The target is the REDY-like protein HapK from Actinomycetes: MLRAVFVRTLKAGVTYEQFMEAWVPEDVDDYPAKVSVSRNAADDRQVITILELDMSVAEFEDKRTALTRPDALERLAEIVDTTELAGLYEDVFGNKDL

The starting binder is an antibody Fv: VH: QVQLQQSGPRLVRPSQTLSLTCAISGDSVNKQLIAWSWIRQSPSRGLEWLGRTYIRTSWYNDYAVSVKSRITVNPDTSRNQFTLQLNSVTPEDTALYYCARALHSEFFDIIFYWGQGTLVTVSS VL: QSALTQPASVSGSPGQSITISCTGTSSEVRNLYGVTWYQQHPDKAPKVLLYYATKRLSGVSSRFSGSKSGNTASLTISGLQAEDQADYHCSSYVMSTYHVFGGGTKLTVL

Backbone model:
Amino acid sequence: MLRAVFVRTLKAGVTYEQFMEAWVPEDVDDYPAKVSVSRNAADDRQVITILELDMSVAEFEDKRTALTRPDALERLAEIVDTTELAGLYEDVFGNKDL
Amino acid sequence: QVQLQQSGPRLVRPSQTLSLTCAISGDSVNKQLIAWSWIRQSPSRGLEWLGRTYIRTSWYNDYAVSVKSRITVNPDTSRNQFTLQLNSVTPEDTALYYCARALHSEFFDIIFYWGQGTLVTVSS
Amino acid sequence: QSALTQPASVSGSPGQSITISCTGTSSEVRNLYGVTWYQQHPDKAPKVLLYYATKRLSGVSSRFSGSKSGNTASLTISGLQAEDQADYHCSSYVMSTYHVFGGGTKLTVL
Repeated sequence: MLRAVFVRTLKAGVTYEQFMEAWVPEDVDDYPAKVSVSRNAADDRQVITILELDMSVAEFEDKRTALTRPDALERLAEIVDTTELAGLYEDVFGNKDL
Repeated sequence: QVQLQQSGPRLVRPSQTLSLTCAISGDSVNKQLIAWSWIRQSPSRGLEWLGRTYIRTSWYNDYAVSVKSRITVNPDTSRNQFTLQLNSVTPEDTALYYCARALHSEFFDIIFYWGQGTLVTVSS
Repeated sequence: QSALTQPASVSGSPGQSITISCTGTSSEVRNLYGVTWYQQHPDKAPKVLLYYATKRLSGVSSRFSGSKSGNTASLTISGLQAEDQADYHCSSYVMSTYHVFGGGTKLTVL
């Protein structure tokens, strides 16, 4: 299980709803990841986006086209102030392992 | 509408520094998810990506291995432009130089907008 | 040392279809999902035709199409026209670091 993780601070006055409008593509049929978006409880301008990907790093390289949405990124470029984190992580432990 | 206007000297002597400027209109150099890039073209090597600069919380650079020891790409937010500096040039650095705007993330880079190109000749 | 190999030239007659190949020659570019195709007329900057191997940029004619199979991406031009005579370049983004270009293909319309 891979997780693609993005932590971004939105420009002043941009709401979570505006972020979701920019991020969500209009024509998503088979998006190949489970997605969660959360707000920082102490900073309503900061959002974290996590993509859960049931694949290896090698499979991710083969399928990155389907996961990457240039249209959404062009819209995000207009409303994001900073990107604090963007990374790909491999799961090593979860509650199911207890 | 994004436009990229290049400027700089067209003749550079060997061992000197090649310096080019790319002025941006219709966009901002410090915009997230954009990389500001330099590419050159010559008959012998075709298109050759040189490097990029981009911002996250701070400015980052990536450079092609072939020029990494000699290249610097700098943003200038006050003038809304970015520059190329290539040190210690030889006649092999003679090329048509392009600046470009790329849509850039950790997982992809797509160069959509190109400047007009500047032919730089390196000779004595 | 291009990691992407293109034929130096191809030719075709008006109305025909032609295909230009772009082959990854190293493990880092064997996945050609991230291939961008450019058209370059003489004395002009390159112009994007396709990105992600198959996605056509808005405003590009449907006569231009892309495909991939194994380590080869292909640009196909159907209904060949005189204005299609140009140089065609493929490029790929090597994860997190490099942008590489193929050597380019000169298309001649006979």

The site combines a helical stretch of HapK, from Ala58 to Glu78, with strands bearing Phe6 and residues from Asp81 to Leu88. VH reaches both parts, while VL lies along the helical stretch. Binder residues are marked VH or VL and numbered sequentially along each chain. All structures here are computed, so read every effect on binding as a prediction rather than a measurement. Each variant is compared with the template, the best design so far.

## Variant 1: VH F108T + VL G34D

The model suggests that VH F108T + VL G34D raises affinity for HapK. In CDR-H3, VH Phe108 rests against target Thr68 and Leu73, and the smaller threonine keeps only Leu73. In CDR-L1, VL Asp34 just grazes target Thr65, as the glycine does. VH Ile110 gains contact with target Pro70, while VH Glu106 leaves target Ala86. These shifts do not clearly explain the gain. Both substitutions enter the template.

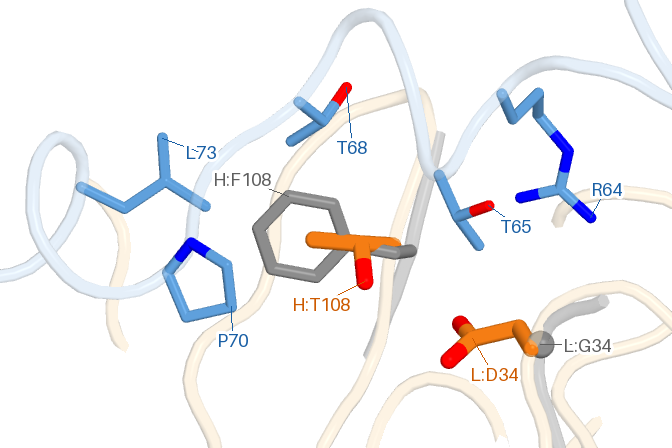
VH F108T + VL G34D, with old side chains in gray, new ones in orange, and target Arg64, Thr65, Thr68, Pro70 and Leu73 in blue. Dashes in these pictures mark polar contacts in a single prediction; the description keeps to bonds found in a majority of the models.

## Variant 2: VH R101H + VL Y52H

With VH R101H + VL Y52H, association is predicted to be strongly disfavored. In the template, VH Arg101 forms a salt bridge with target Glu74, and VL Tyr52 lies against target Thr65, Thr68 and Pro70, hydrogen bonding to the Thr68 backbone. The variant cannot be placed reliably. Histidine, shorter and mostly neutral, may fill neither role.

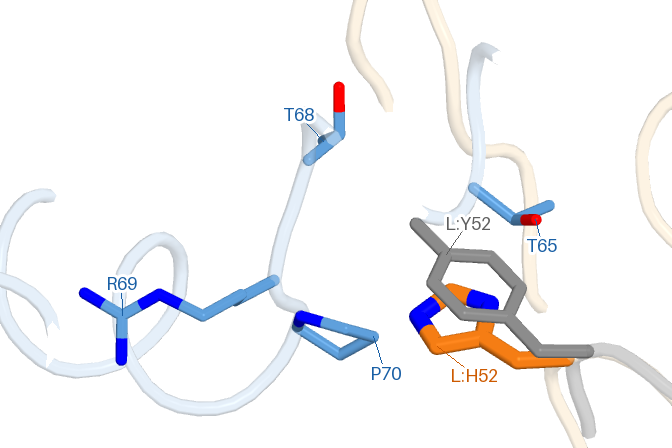
VL Y52H, overlaid on the template's pose near target Thr65, Thr68 and Pro70.

## Variant 3: VH K31V

The substitution is VH K31V, and the computed verdict is a large loss of binding. VH Lys31, in CDR-H1, touches target Ala77 and pairs with Glu78. Valine yields no dependable bound structure, plausibly because it lacks the reach and charge for that salt bridge.

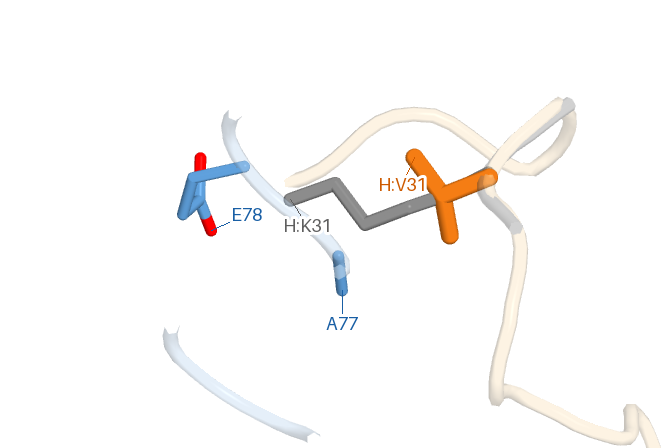
VH K31V, overlaid on the template's pose beside target Ala77 and Glu78.

## Variant 4: VH F107L + VL Y33N

Modeling suggests that VH F107L + VL Y33N leaves affinity much higher than before. VH Phe107 contacts target Phe6, Phe60, Arg64 and Leu88. Leucine keeps both aromatic partners and the hydrogen bond from its own backbone to Arg64, while shifting its other packing to target Leu67 and Thr68. VL Tyr33 lies along target Glu61, Asp62 and Arg64 and hydrogen bonds to Glu61, whereas asparagine bonds to the Asp62 backbone.

Elsewhere, VH Thr57 gains a main-chain hydrogen bond with target Thr83, VH Glu106 returns to target Ala86, and VL Arg30 pairs with target Asp62, although VL Tyr52 loses its packing against target Thr68. The smaller side chains may let the loops seat better, but their contributions cannot be separated. Both are carried forward.

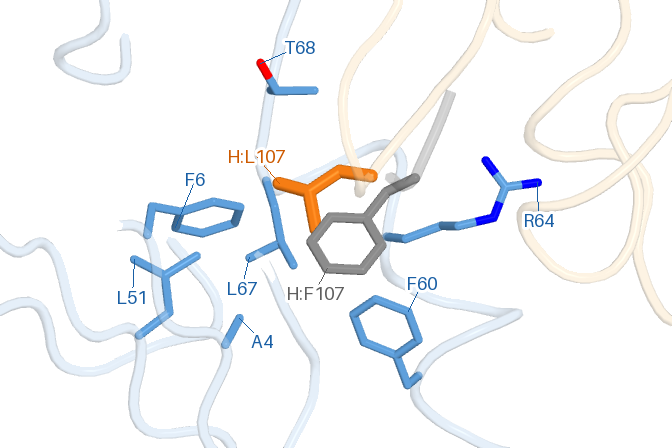
VH F107L among target Phe6, Phe60, Arg64, Leu67 and Thr68.

## Variant 5: VH K31I + VL V94A

For the binder carrying VH K31I + VL V94A, predicted association is far less favorable than for the template. No convincing complex emerges. VL Val94 only brushes target Glu61 and Arg64, so the likelier cause is removal of the VH Lys31 salt bridge to target Glu78, consistent with variant 3.

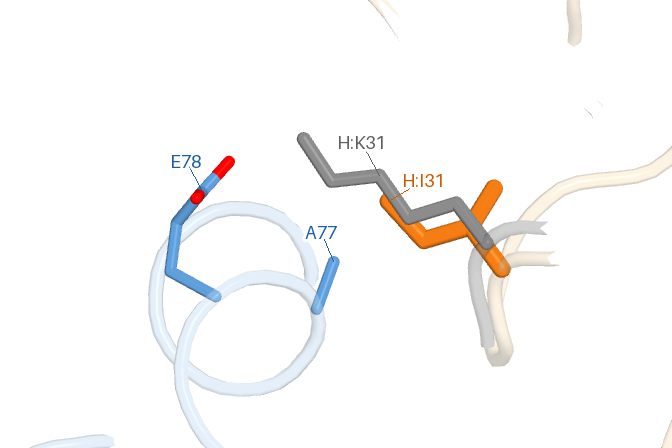
VH K31I, superimposed on the template's pose by target Ala77 and Glu78.

## Variant 6: VH R101P

VH R101P is computed to destabilize binding. Proline makes no lasting contact with HapK, so the salt bridge to target Glu74 disappears, as does that between VL Arg30 and target Asp62. Lost charge pairing probably contributes, and proline may also constrain the base of CDR-H3.

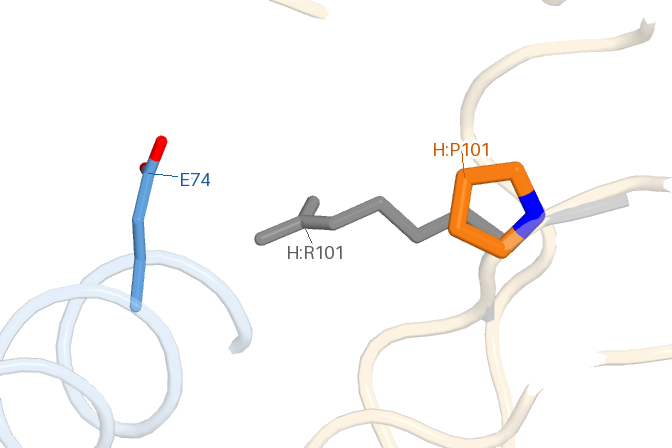
VH R101P opposite target Glu74.

## Variant 7: VH H104L + VH E106R

The model puts affinity far lower after VH H104L + VH E106R. In the template, VH His104 skims target Leu73 and VH Glu106 rests on target Ala86. The variant's placement is uncertain, so contacts cannot explain the loss. Arginine might be unwelcome near target Arg8 and Arg64, or leucine might reshape the loop.

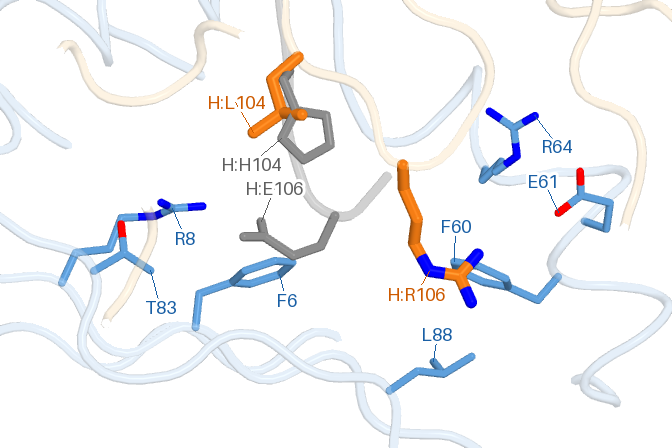
VH H104L + VH E106R, overlaid on the template's pose with target Phe6, Arg8, Phe60 and Arg64.

## Variant 8: VL Y51W

With VL Y51W, association is expected to be strongly disfavored. Either ring at this framework position touches target Pro70, but contacts shift elsewhere. VH Leu33 gains target Leu73 and VL Asn33 gains target Thr65, while VH Leu103 loses Leu73, VH Leu107 loses target Phe6, and VH Thr57 loses its bond to target Thr83. The bulkier indole may nudge the whole Fv out of position.

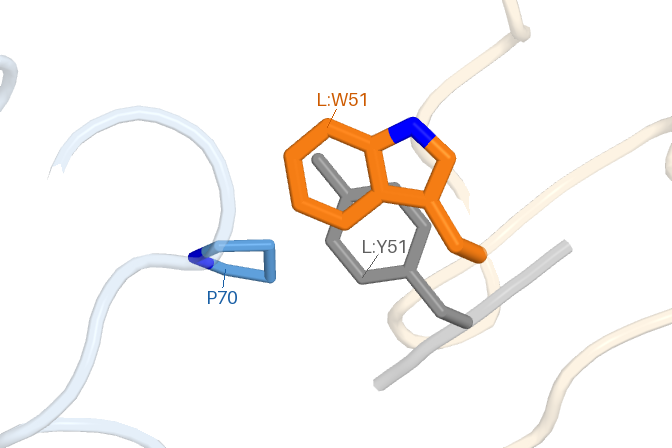
VL Y51W against target Pro70.

## Variant 9: VL D34E

For VL D34E, the predicted verdict is weaker binding. In the current template, VL Asp34 nestles against target Arg64 and Thr65 and forms a salt bridge with Arg64. Glutamate keeps the bridge and the Thr65 contact but loses the packing against Arg64.

Although VL Ser96 gains a hydrogen bond to that arginine, the backbones of VL Tyr93 and Met95 lose theirs to target Arg64 and Glu61, and VL Asn31 no longer rests on target Asp62. The charge is unchanged, so the extra length seems to disturb the surrounding network.

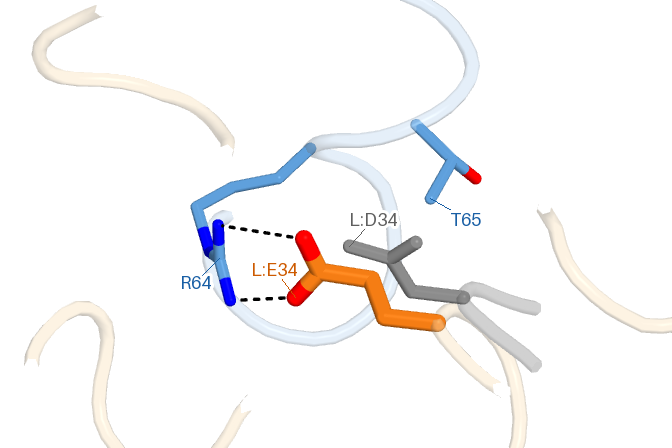
VL D34E beside target Arg64 and Thr65.

## Variant 10: VH T108I + VL N31H

The model suggests that VH T108I + VL N31H leaves affinity about where it was. VH Thr108 now touches target Thr68, and isoleucine adds Thr65 and Leu73. VL His31 preserves asparagine's packing and hydrogen bond with target Asp62. However, the VL Arg30 salt bridge and the VL Met95 backbone bond are lost, perhaps canceling the added packing. The template stays.

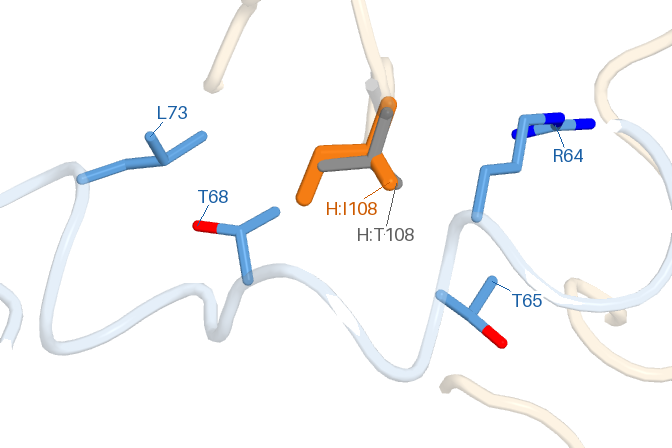
VH T108I near target Thr65, Thr68 and Leu73.

## Variant 11: VH Q32W + VH T108M

For the binder carrying VH Q32W + VH T108M, computed association is much less favorable. VH Gln32 fits along target Val80, Asp81 and Thr82 and hydrogen bonds to the backbone and side chain of Thr83. Tryptophan is unlikely to reproduce this polar fit. With no trustworthy complex, an effect of replacing VH Thr108 beside target Thr68 cannot be excluded.

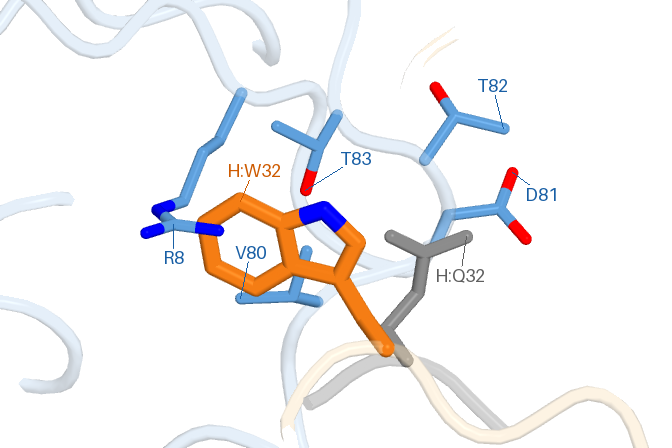
VH Q32W, superimposed on the template's pose along target Val80 to Thr83.

## Variant 12: VH T108H + VL N31H

The pair VH T108H + VL N31H is predicted to destabilize binding. VH His108 keeps threonine's contact with target Thr68, adds Arg64 and Thr65, and bonds to the Arg64 backbone. Yet VL His31 now scarcely reaches target Asp62, VH Leu107 leaves Thr68, and the VL Arg30 and Met95 interactions are lost again. Only VH position 108 differs from variant 10, which suggests that histidine there gains contacts at its neighbors' expense.

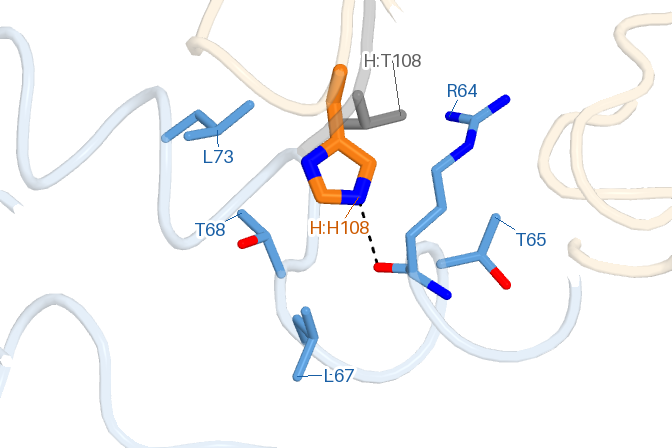
VH T108H near target Arg64, Thr65 and Thr68.

## Variant 13: VH R56A + VL D34K

Modeled affinity falls sharply with VH R56A + VL D34K, and no reliable bound arrangement is found. VH Arg56, in CDR-H2, lies against target Thr83 and bonds to the Ala86 backbone, which alanine's side chain cannot do. VL Lys34 puts a positive charge where aspartate pairs with target Arg64. Either change could account for the loss.

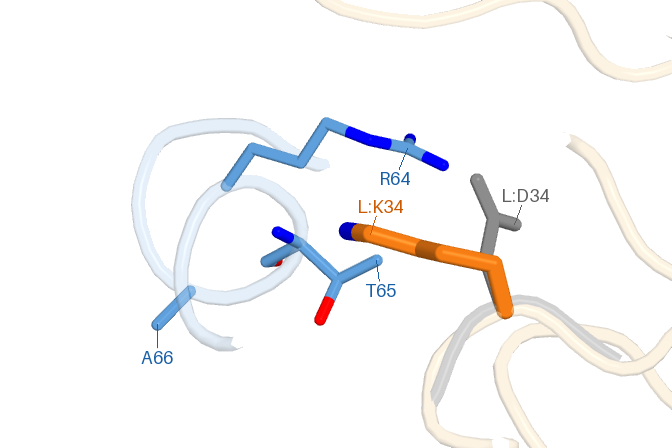
VL D34K, overlaid on the template's pose by target Arg64, Thr65 and Ala66.

## Variant 14: VH R101K + VH L107I

With VH R101K + VH L107I, association is predicted to be heavily disfavored. Lysine retains arginine's charge but does not hold target Glu74. Isoleucine keeps target Phe60 and the backbone bond to Arg64, and now leans on that arginine, but gives up leucine's contacts with Phe6, Leu67 and Thr68. VH Thr108 and VL Arg30 and Asn31 lose contacts too. Even conservative substitutions alter reach and branching, and either may matter here.

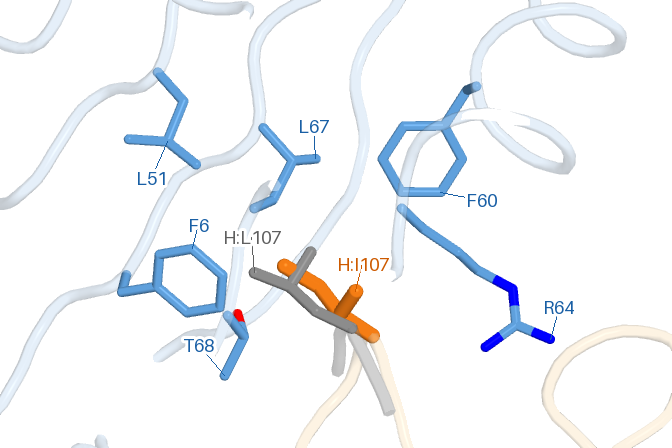
VH L107I among target Phe6, Phe60, Arg64, Leu67 and Thr68.

## Variant 15: VH S105F + VL Y93G

The computed verdict on VH S105F + VL Y93G is severe destabilization of binding. VH Ser105 lightly touches target Thr68 and Leu73, while VL Tyr93, in CDR-L3, rests against target Arg64 and bonds to it through the main chain. The variant has no well-defined pose. Phenylalanine may crowd the helix, and glycine may remove support for Arg64.

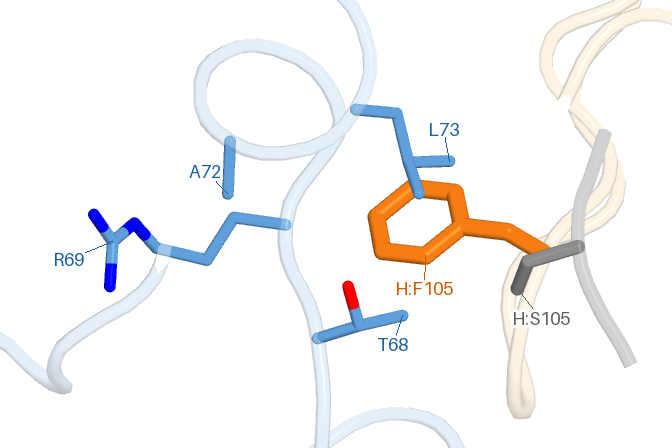
VH S105F, superimposed on the template's pose near target Thr68, Arg69, Ala72 and Leu73.

## Variant 16: VH E106L

The model suggests that VH E106L leaves affinity higher than before. Glutamate contacts only target Ala86, whereas leucine also reaches Phe6 and Gly87. VL Ser96 gains a hydrogen bond to target Glu61 as well. This largely nonpolar patch of the strands probably suits a hydrocarbon side chain better than a carboxylate, which is costly to remove from water. The substitution is kept.

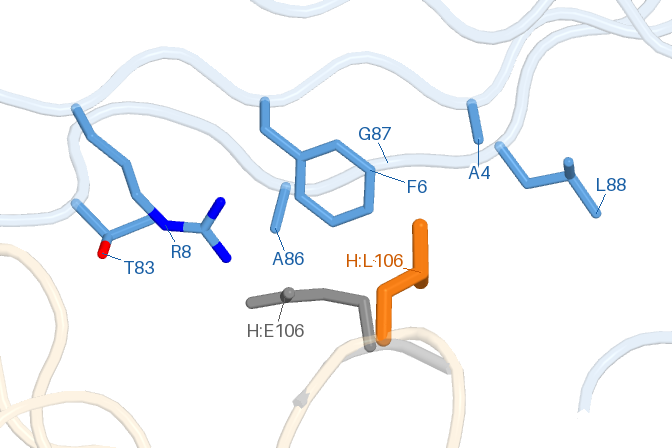
VH E106L against target Phe6, Ala86 and Gly87.

## The resulting design

Variant 16 is the best design overall, with predicted binding far stronger than the start's. It carries VH E106L + F107L + F108T and VL Y33N + G34D.

Its sequence is: VH: QVQLQQSGPRLVRPSQTLSLTCAISGDSVNKQLIAWSWIRQSPSRGLEWLGRTYIRTSWYNDYAVSVKSRITVNPDTSRNQFTLQLNSVTPEDTALYYCARALHSLLTDIIFYWGQGTLVTVSS VL: QSALTQPASVSGSPGQSITISCTGTSSEVRNLNDVTWYQQHPDKAPKVLLYYATKRLSGVSSRFSGSKSGNTASLTISGLQAEDQADYHCSSYVMSTYHVFGGGTKLTVL

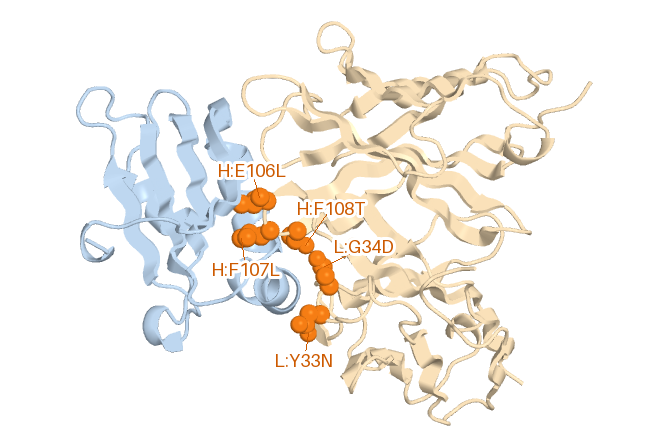
The whole final complex, with HapK in pale blue, the binder in pale orange, and side chains that differ from the start as orange spheres.

## What HapK wants from a binder

The predictions favor leucines at VH 106 and 107, covering the nonpolar surface around target Phe6, Phe60, Leu67 and Ala86. Only the gain from VH Leu106 is shown in isolation. At VH 108, threonine or isoleucine appears acceptable, and histidine less so.

Around this patch, they favor complementary charges of suitable length: VH Lys31 for target Glu78, VH Arg101 for target Glu74, and VL Asp34 for target Arg64. The preferred design also offers hydrogen bonds from VH Gln32, Arg56 and Thr57 to the target's strand, and from VL Asn33 and the VL Tyr93 backbone to its helix. VL Tyr51 and Tyr52 cover target Pro70.

Single substitutions argue against removing the charge at VH 31, placing proline at VH 101, lengthening VL Asp34 or enlarging VL Tyr51. Paired ones suggest caution with bulky rings at VH 32 and 105, arginine at VH 106, isoleucine at VH 107 and lysine at VL 34. Across the site, the predictions favor added packing when it leaves the neighboring salt bridges and hydrogen bonds intact.